The target is the RsbT co-antagonist protein RsbRD N-terminal domain-containing protein from unclassified Gemmatimonadota.

Target sequence: MSLVTQARRQAGEVIARSANEIAQSWRDAVRADQKIEGDDKLPDLLLTNQVPALLAEIAAALAEGEGSDTAESSIARRRRGIRFGKLRGLAQYDAADLYREFKHLRQAVWKLLRRELDWSRGDAFEVMLVIDQYLDEVIGASLRGFFEASERAQGGSARSSGETDADQP

Starting minibinder: MDEEALFELFAELRSEDFSEDITEHLGIYSPFERNFRRIRREYRRLRDSGSSEDAVEFVIERFRRLRERFARLRRRR

Structure prediction before any mutation:
């Protein structure tokens, strides 16, 4: 079992206890971003409902150390990402809007950590690496859920017509 | 070790809109995103090989060159 640095432990604690504050800051940033055209399509509750759980998983990833990732935690991460993306695909988001939502989440977390961590210790950049890699994984799962939901919405309306299209899209 | 400078550069690179127009192509990563991820992996490898000060300096220079390269491409357009 790998050692967990002090910075990772501190960051995990800060994120876990501030999860609702981060989620609110993120929501405000998403609503303020005029490039996100789909954000009016989800009420605040649905927009933010998975964000505290994502933050708890980030906090857990920070506490785990290298090599402690389990198949169960990996499956749960992928399922959550898929669900996050599926909701936005059904709400007719653009894929770029989904990506921008994750950029705002990363920034909200990093803004908090910039204020709360002791950056003089020399082990704080690893925290950014863990968070960045976790979010890349969730973004990938979210894009899969997003596109599956978008295809189902289009295919659902075509299915009742007895589709005979040869290219199977 | 100048981790604060690295944090600021990393955060700046992740806040830029270098790749958003390309994300629409079904998860196809932009050249910026591919290079950013390669540099991130390279940092980890160098750090694990035992010289974290050299890894930080090397990666700062690589991230600065990446930023400059794509800033120039934006200006020429």
């Amino acid at each position: 079992m790998s050692l967990v640095t002090q910075a990772r432990r501190q960051a995990g604690e800060v994120i876990a206890r501030s999860a609702n504050e981060i989620a609110q800051s993120w929501r405000d940033a998403v609503r303020a971003d005029q490039k996100i055209e789909g954000d009016d399509k989800l009420p605040d509750l649905l927009l933010t409902n998975q964000v505290p759980a994502l933050l708890a998983e980030i906090a857990a990833a920070l506490a785990e150390g290298e090599g402690s990732d389990t198949a169960e935690s990996s499956i749960a991460r992928r399922r959550r990402g898929i669900r996050f993306g599926k909701l936005r695909g059904l709400a007719q988001y653009d894929a770029a809007d989904l990506y921008r939502e994750f950029k705002h989440l990363r920034q909200a977390v990093w803004k908090l950590l910039r204020r709360e961590l002791d950056w003089s210790r020399g082990d704080a950049f690893e925290v950014m690496l863990v968070i960045d890699q976790y979010l890349d994984e969730v973004i990938g799962a979210s894009l899969r859920g997003f596109f599956e939901a978008s295809e189902r919405a289009q295919g659902g309306s075509a299915r009742s017509s007895g589709e005979t299209d040869a290219d199977q899209p | 070790m100048d981790e604060e400078a690295l944090f600021e550069l990393f955060a700046e690179l992740r806040s830029e809109d270098f790749s958003e127009d390309i994300t629409e192509h079904l998860g196809i990563y932009s050249p910026f995103e591919r290079n950013f991820r390669r540099i991130r992996r390279e940092y980890r490898r160098l750090r694990d090989s035992g010289s974290s000060e050299d890894a930080v300096e090397f990666v700062i220079e690589r991230f600065r060159r990446l930023r400059e390269r794509f800033a120039r491409l934006r200006r020429r357009r």

All structures and binding changes here were computed, not measured.

## Step 1: E3D, F10Y, D17P

Together, E3D, F10Y and D17P ranked higher than the starting design. In the binder's first helix, Tyr10 kept phenylalanine's contacts with target Trp110, Phe125, Leu129 and Asp132, reached Met128, and added a hydrogen bond to Asp132. That bond is a plausible benefit, though no substitution was isolated. The shorter Asp3 hydrogen-bonded to the target backbone at Asp123 and Ala124 instead of Ala124 and Phe125. In helix 2, Asp17 had grazed target Lys35, while proline made no lasting contact. This variant became the incumbent.

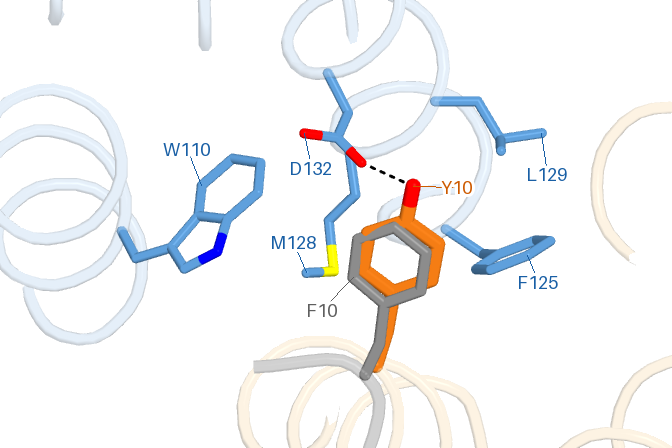
F10Y, with the old side chain gray, the new one orange, and target Trp110, Phe125, Met128, Leu129 and Asp132 blue. Only one of the repeated predictions is pictured each time, with dashes for its possible hydrogen bonds; the description keeps to bonds found in a majority of the models.

## Step 2: R14A

R14A came out far behind in the prediction. Binder Arg14, in helix 1, had formed salt bridges with target Asp132 and Asp136 while lying against the similarly charged Arg106. Alanine cannot make those bridges, which may be why no reliable binding mode emerged.

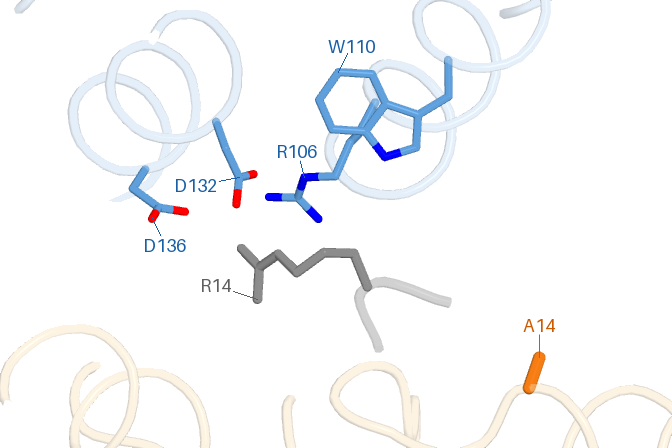
R14A laid onto the earlier pose, with target Arg106, Trp110, Asp132 and Asp136.

## Step 3: Y10H, E33H, F63V

Combining Y10H, E33H and F63V ranked much lower, and the binder's placement became uncertain. Its Tyr10 and, from helix 4, Phe63 had both touched target Phe125, so smaller residues may have covered that ring less well. Binder Glu33, in helix 3, had sat near the likewise negative target Asp136. The three effects could not be separated.

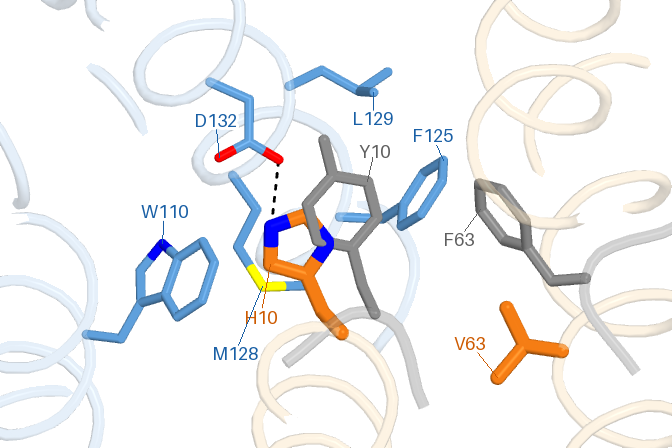
Y10H and F63V, with target Trp110, Phe125, Met128, Leu129 and Asp132.

## Step 4: F7V, R37H, V59W

The variant with F7V, R37H and V59W fell far behind in the prediction and had no dependable pose. Binder Phe7 had nestled against target Trp110, Arg114, Trp119 and Met128, a surface valine would struggle to fill. Histidine would probably weaken the salt bridge from binder Arg37 to target Asp136, and tryptophan might crowd the spot where binder Val59 met target Phe125. Any of these could have contributed.

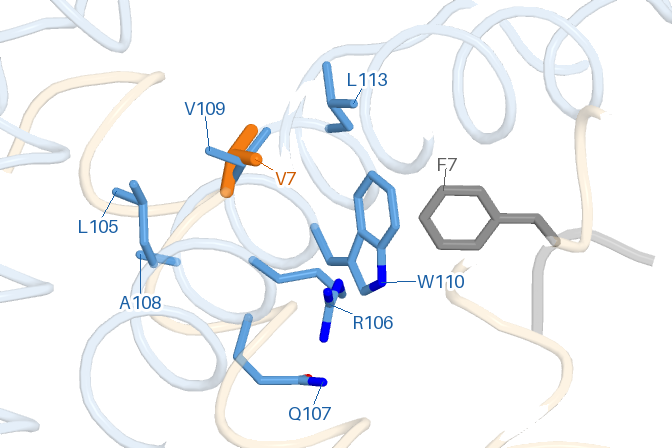
F7V laid onto the earlier pose, with target residues including Arg106, Gln107, Trp110 and Leu113.

## Step 5: L6W, A11L, S15Q

L6W, A11L and S15Q jointly ranked well below the incumbent. Binder Leu6 had rested on target Phe125, Ala11 had brushed the area around target Trp110, and Ser15 had just reached target Gln107. Each replacement was larger, so crowding is possible, but the model gave no trustworthy arrangement to check.

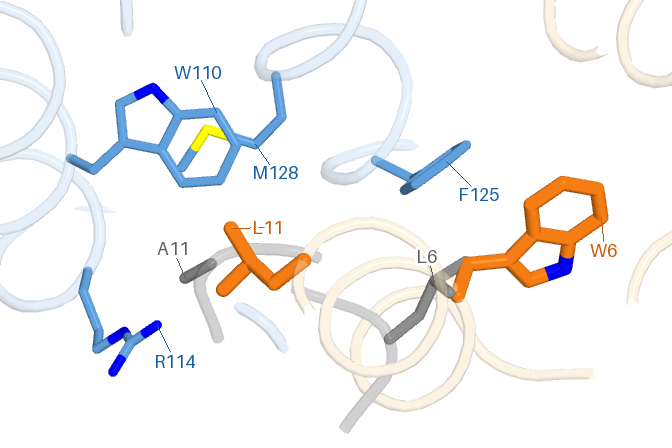
L6W and A11L, with target Trp110, Arg114, Phe125 and Met128.

## Step 6: R14P

With R14P, the design came out far behind in the prediction, without a settled pose. Like alanine, proline removed the charge that had paired with target Asp132 and Asp136. It may also have disturbed the end of the binder's first helix.

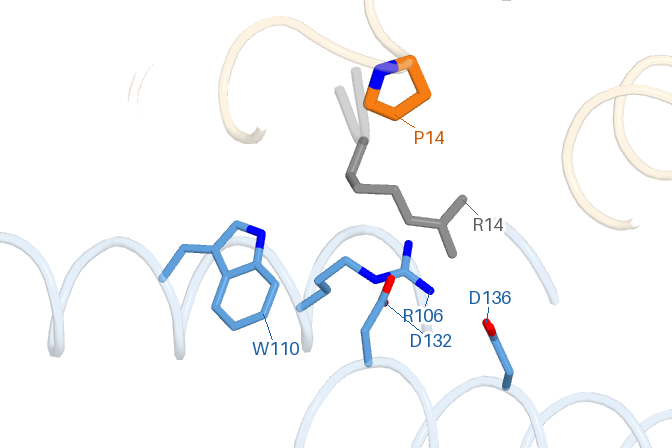
R14P laid onto the earlier pose, with target Arg106, Trp110, Asp132 and Asp136.

## Step 7: Y43L

Y43L ranked much lower. From helix 3, binder Tyr43 had leaned on target Phe125 and Leu129 and hydrogen-bonded to Glu126. Leucine is hydrophobic but lacks both the ring and the hydroxyl, and the modelled complex became unreliable.

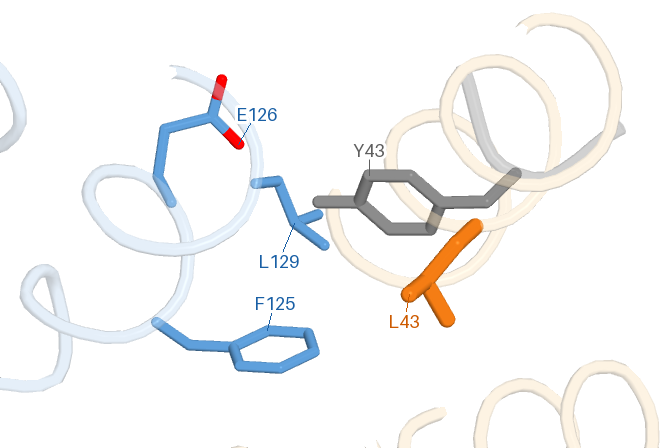
Y43L, with target Phe125, Glu126 and Leu129.

## Step 8: Y43I

Y43I also landed far behind in the prediction, with the binder's position unresolved. Isoleucine gave up the same ring and hydroxyl as leucine. Hydrophobicity alone thus seemed insufficient beside target Phe125 and Leu129, although neither variant showed which feature mattered more.

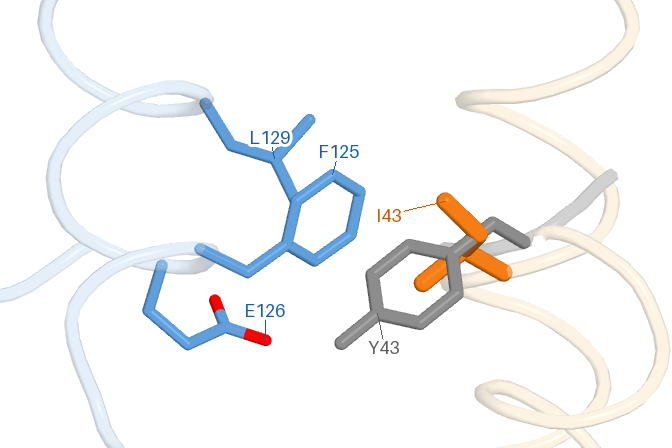
Y43I laid onto the earlier pose, with target Phe125, Glu126 and Leu129.

## Step 9: R14K

R14K ranked far lower and yielded no convincing pose, despite keeping the positive charge. Taken with the alanine and proline results, this suggested a need for arginine's reach and broad guanidinium group, which can engage target Asp132 and Asp136 together.

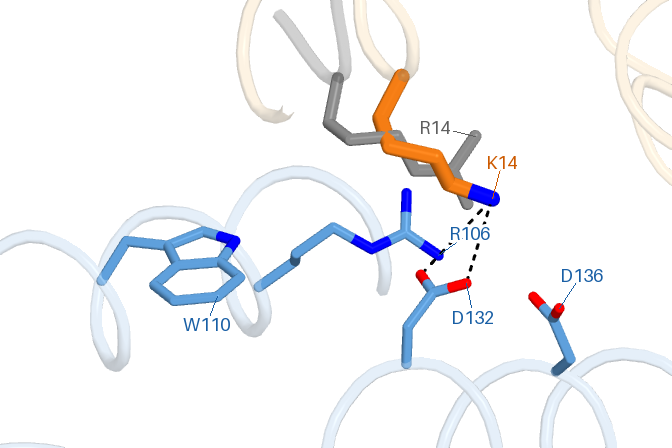
R14K, with target Arg106, Trp110, Asp132 and Asp136.

## Step 10: F7W

F7W put the design far behind in the prediction, and its docking was uncertain. Phenylalanine had fitted among target Trp110, Arg114, Trp119 and Met128, where the larger indole may have had the wrong shape. Valine had fared poorly here too, but only alongside other substitutions.

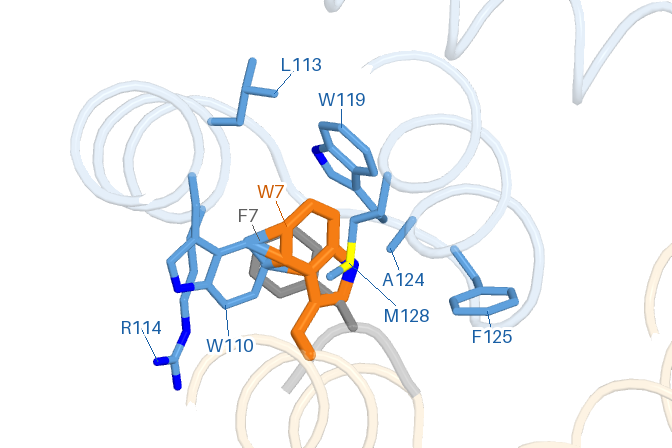
F7W, with target residues including Trp110, Arg114, Trp119 and Met128.

## Step 11: E33I

E33I ranked much lower, leaving no credible binding mode. The contacts did not explain this, since removing binder Glu33 should have eased repulsion from target Asp136. One possibility is that glutamate supported the binder's own arginine-rich third helix.

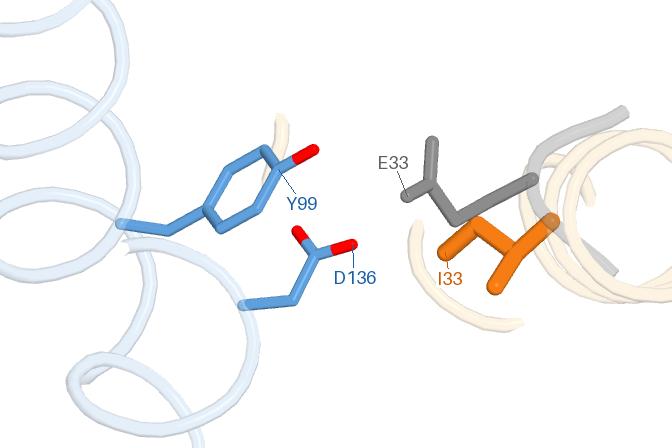
E33I laid onto the earlier pose, with target Tyr99 and Asp136.

## Step 12: I22A

I22A came out ahead in the prediction and became the incumbent. In helix 2, isoleucine had pressed against target Tyr99, whereas alanine only skimmed it, and the pose shifted. Binder Glu20 gained salt bridges to target Lys35 and Arg100, and binder Phe7 reached target Ala124. Meanwhile, binder Phe7 and Glu8 lost contact with target Arg114, and binder Asp3 lost its bond to the target's Asp123 backbone. Less bulk may have let the helix settle more favorably.

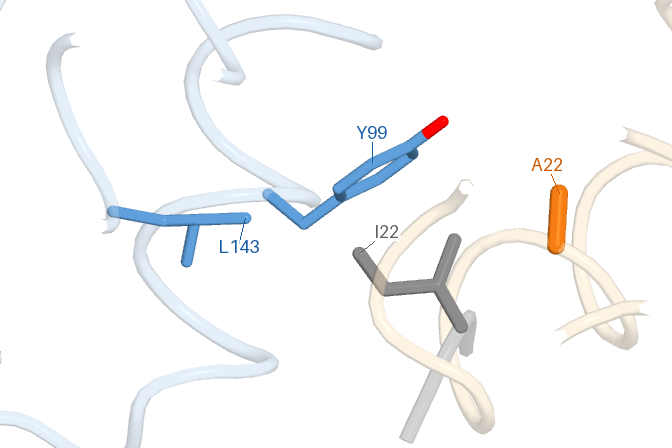
I22A, with target Tyr99 and Leu143.

## Step 13: T23A

Added on top of I22A, T23A ranked higher and was carried forward. Threonine had touched target Tyr99 and Arg100, while alanine kept only Tyr99. Farther away, binder Asp3 gained hydrogen bonds to the target backbone from Asp123 to Phe125, although salt bridges from binder Glu20 to target Lys103 and binder Arg47 to target Glu126 disappeared. Alanine's small size and preference for helices may both have helped.

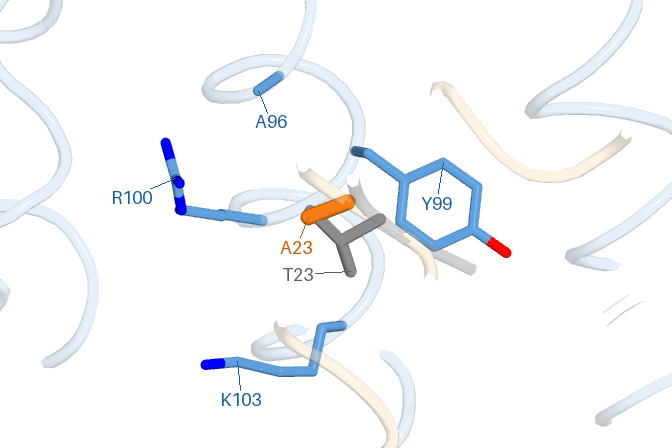
T23A, with target Ala96, Tyr99, Arg100 and Lys103.

## Step 14: S19V

S19V came out far behind in the prediction. Valine, in helix 2, lay against target Lys103 just as serine had. Binder Asp3 lost its hold on target Phe125 and binder Glu4 left target Trp119, while binder Tyr10 gained target Met128 and binder Arg47 regained target Glu126. These mixed changes did not clearly account for so large a drop.

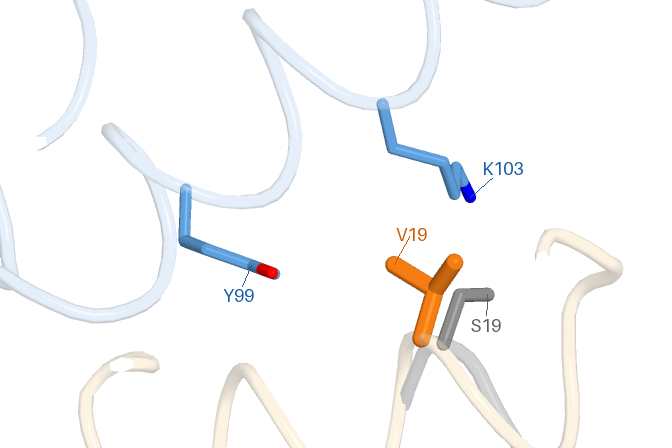
S19V, with target Tyr99 and Lys103.

## Step 15: S15N

S15N ranked far below the incumbent and could not be placed reliably. Binder Ser15, in the loop after helix 1, had only grazed target Gln107, so contacts offered little explanation. Since the earlier variant containing glutamine here also dropped, the loop may need a small residue.

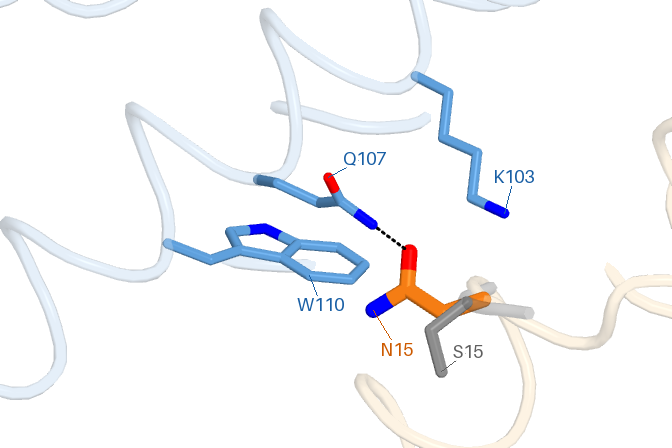
S15N, with target Lys103, Gln107 and Trp110.

## What the predictions favor

The best design came from step 13 and carried E3D, F10Y, D17P, I22A and T23A. It ranked far higher than the start, with a confidently predicted interface.

Final sequence: MDDEALFELYAELRSEPFSEDAAEHLGIYSPFERNFRRIRREYRRLRDSGSSEDAVEFVIERFRRLRERFARLRRRR

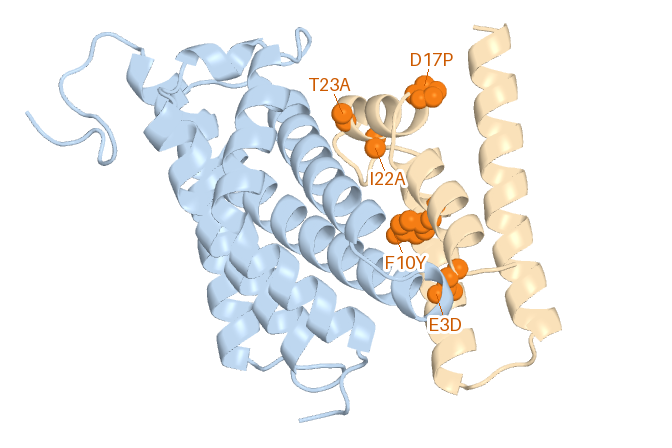
The final complex, with the target pale blue, the binder pale orange, and side chains that differ from the start as orange spheres.

The predictions favored covering the target's hydrophobic surface around Trp110, Phe125, Met128 and Leu129 with binder Leu6, Phe7, Tyr10 and Tyr43. Beside it, target Asp132 and Asp136 drew arginines: binder Arg14 and Arg40 bridged both, and Arg37 bridged Asp136. At the edges, binder Asp3 hydrogen-bonded to the target backbone, and binder Glu8, Glu16 and Glu20 met positive target side chains. Facing target Tyr99, small alanines were preferred at binder positions 22 and 23.

The models argued against replacing binder Arg14, even with lysine, enlarging Phe7, or making Tyr43 aliphatic. They also disfavored valine for binder Ser19, asparagine for Ser15 and isoleucine for Glu33, despite that glutamate's apparent charge conflict with the target.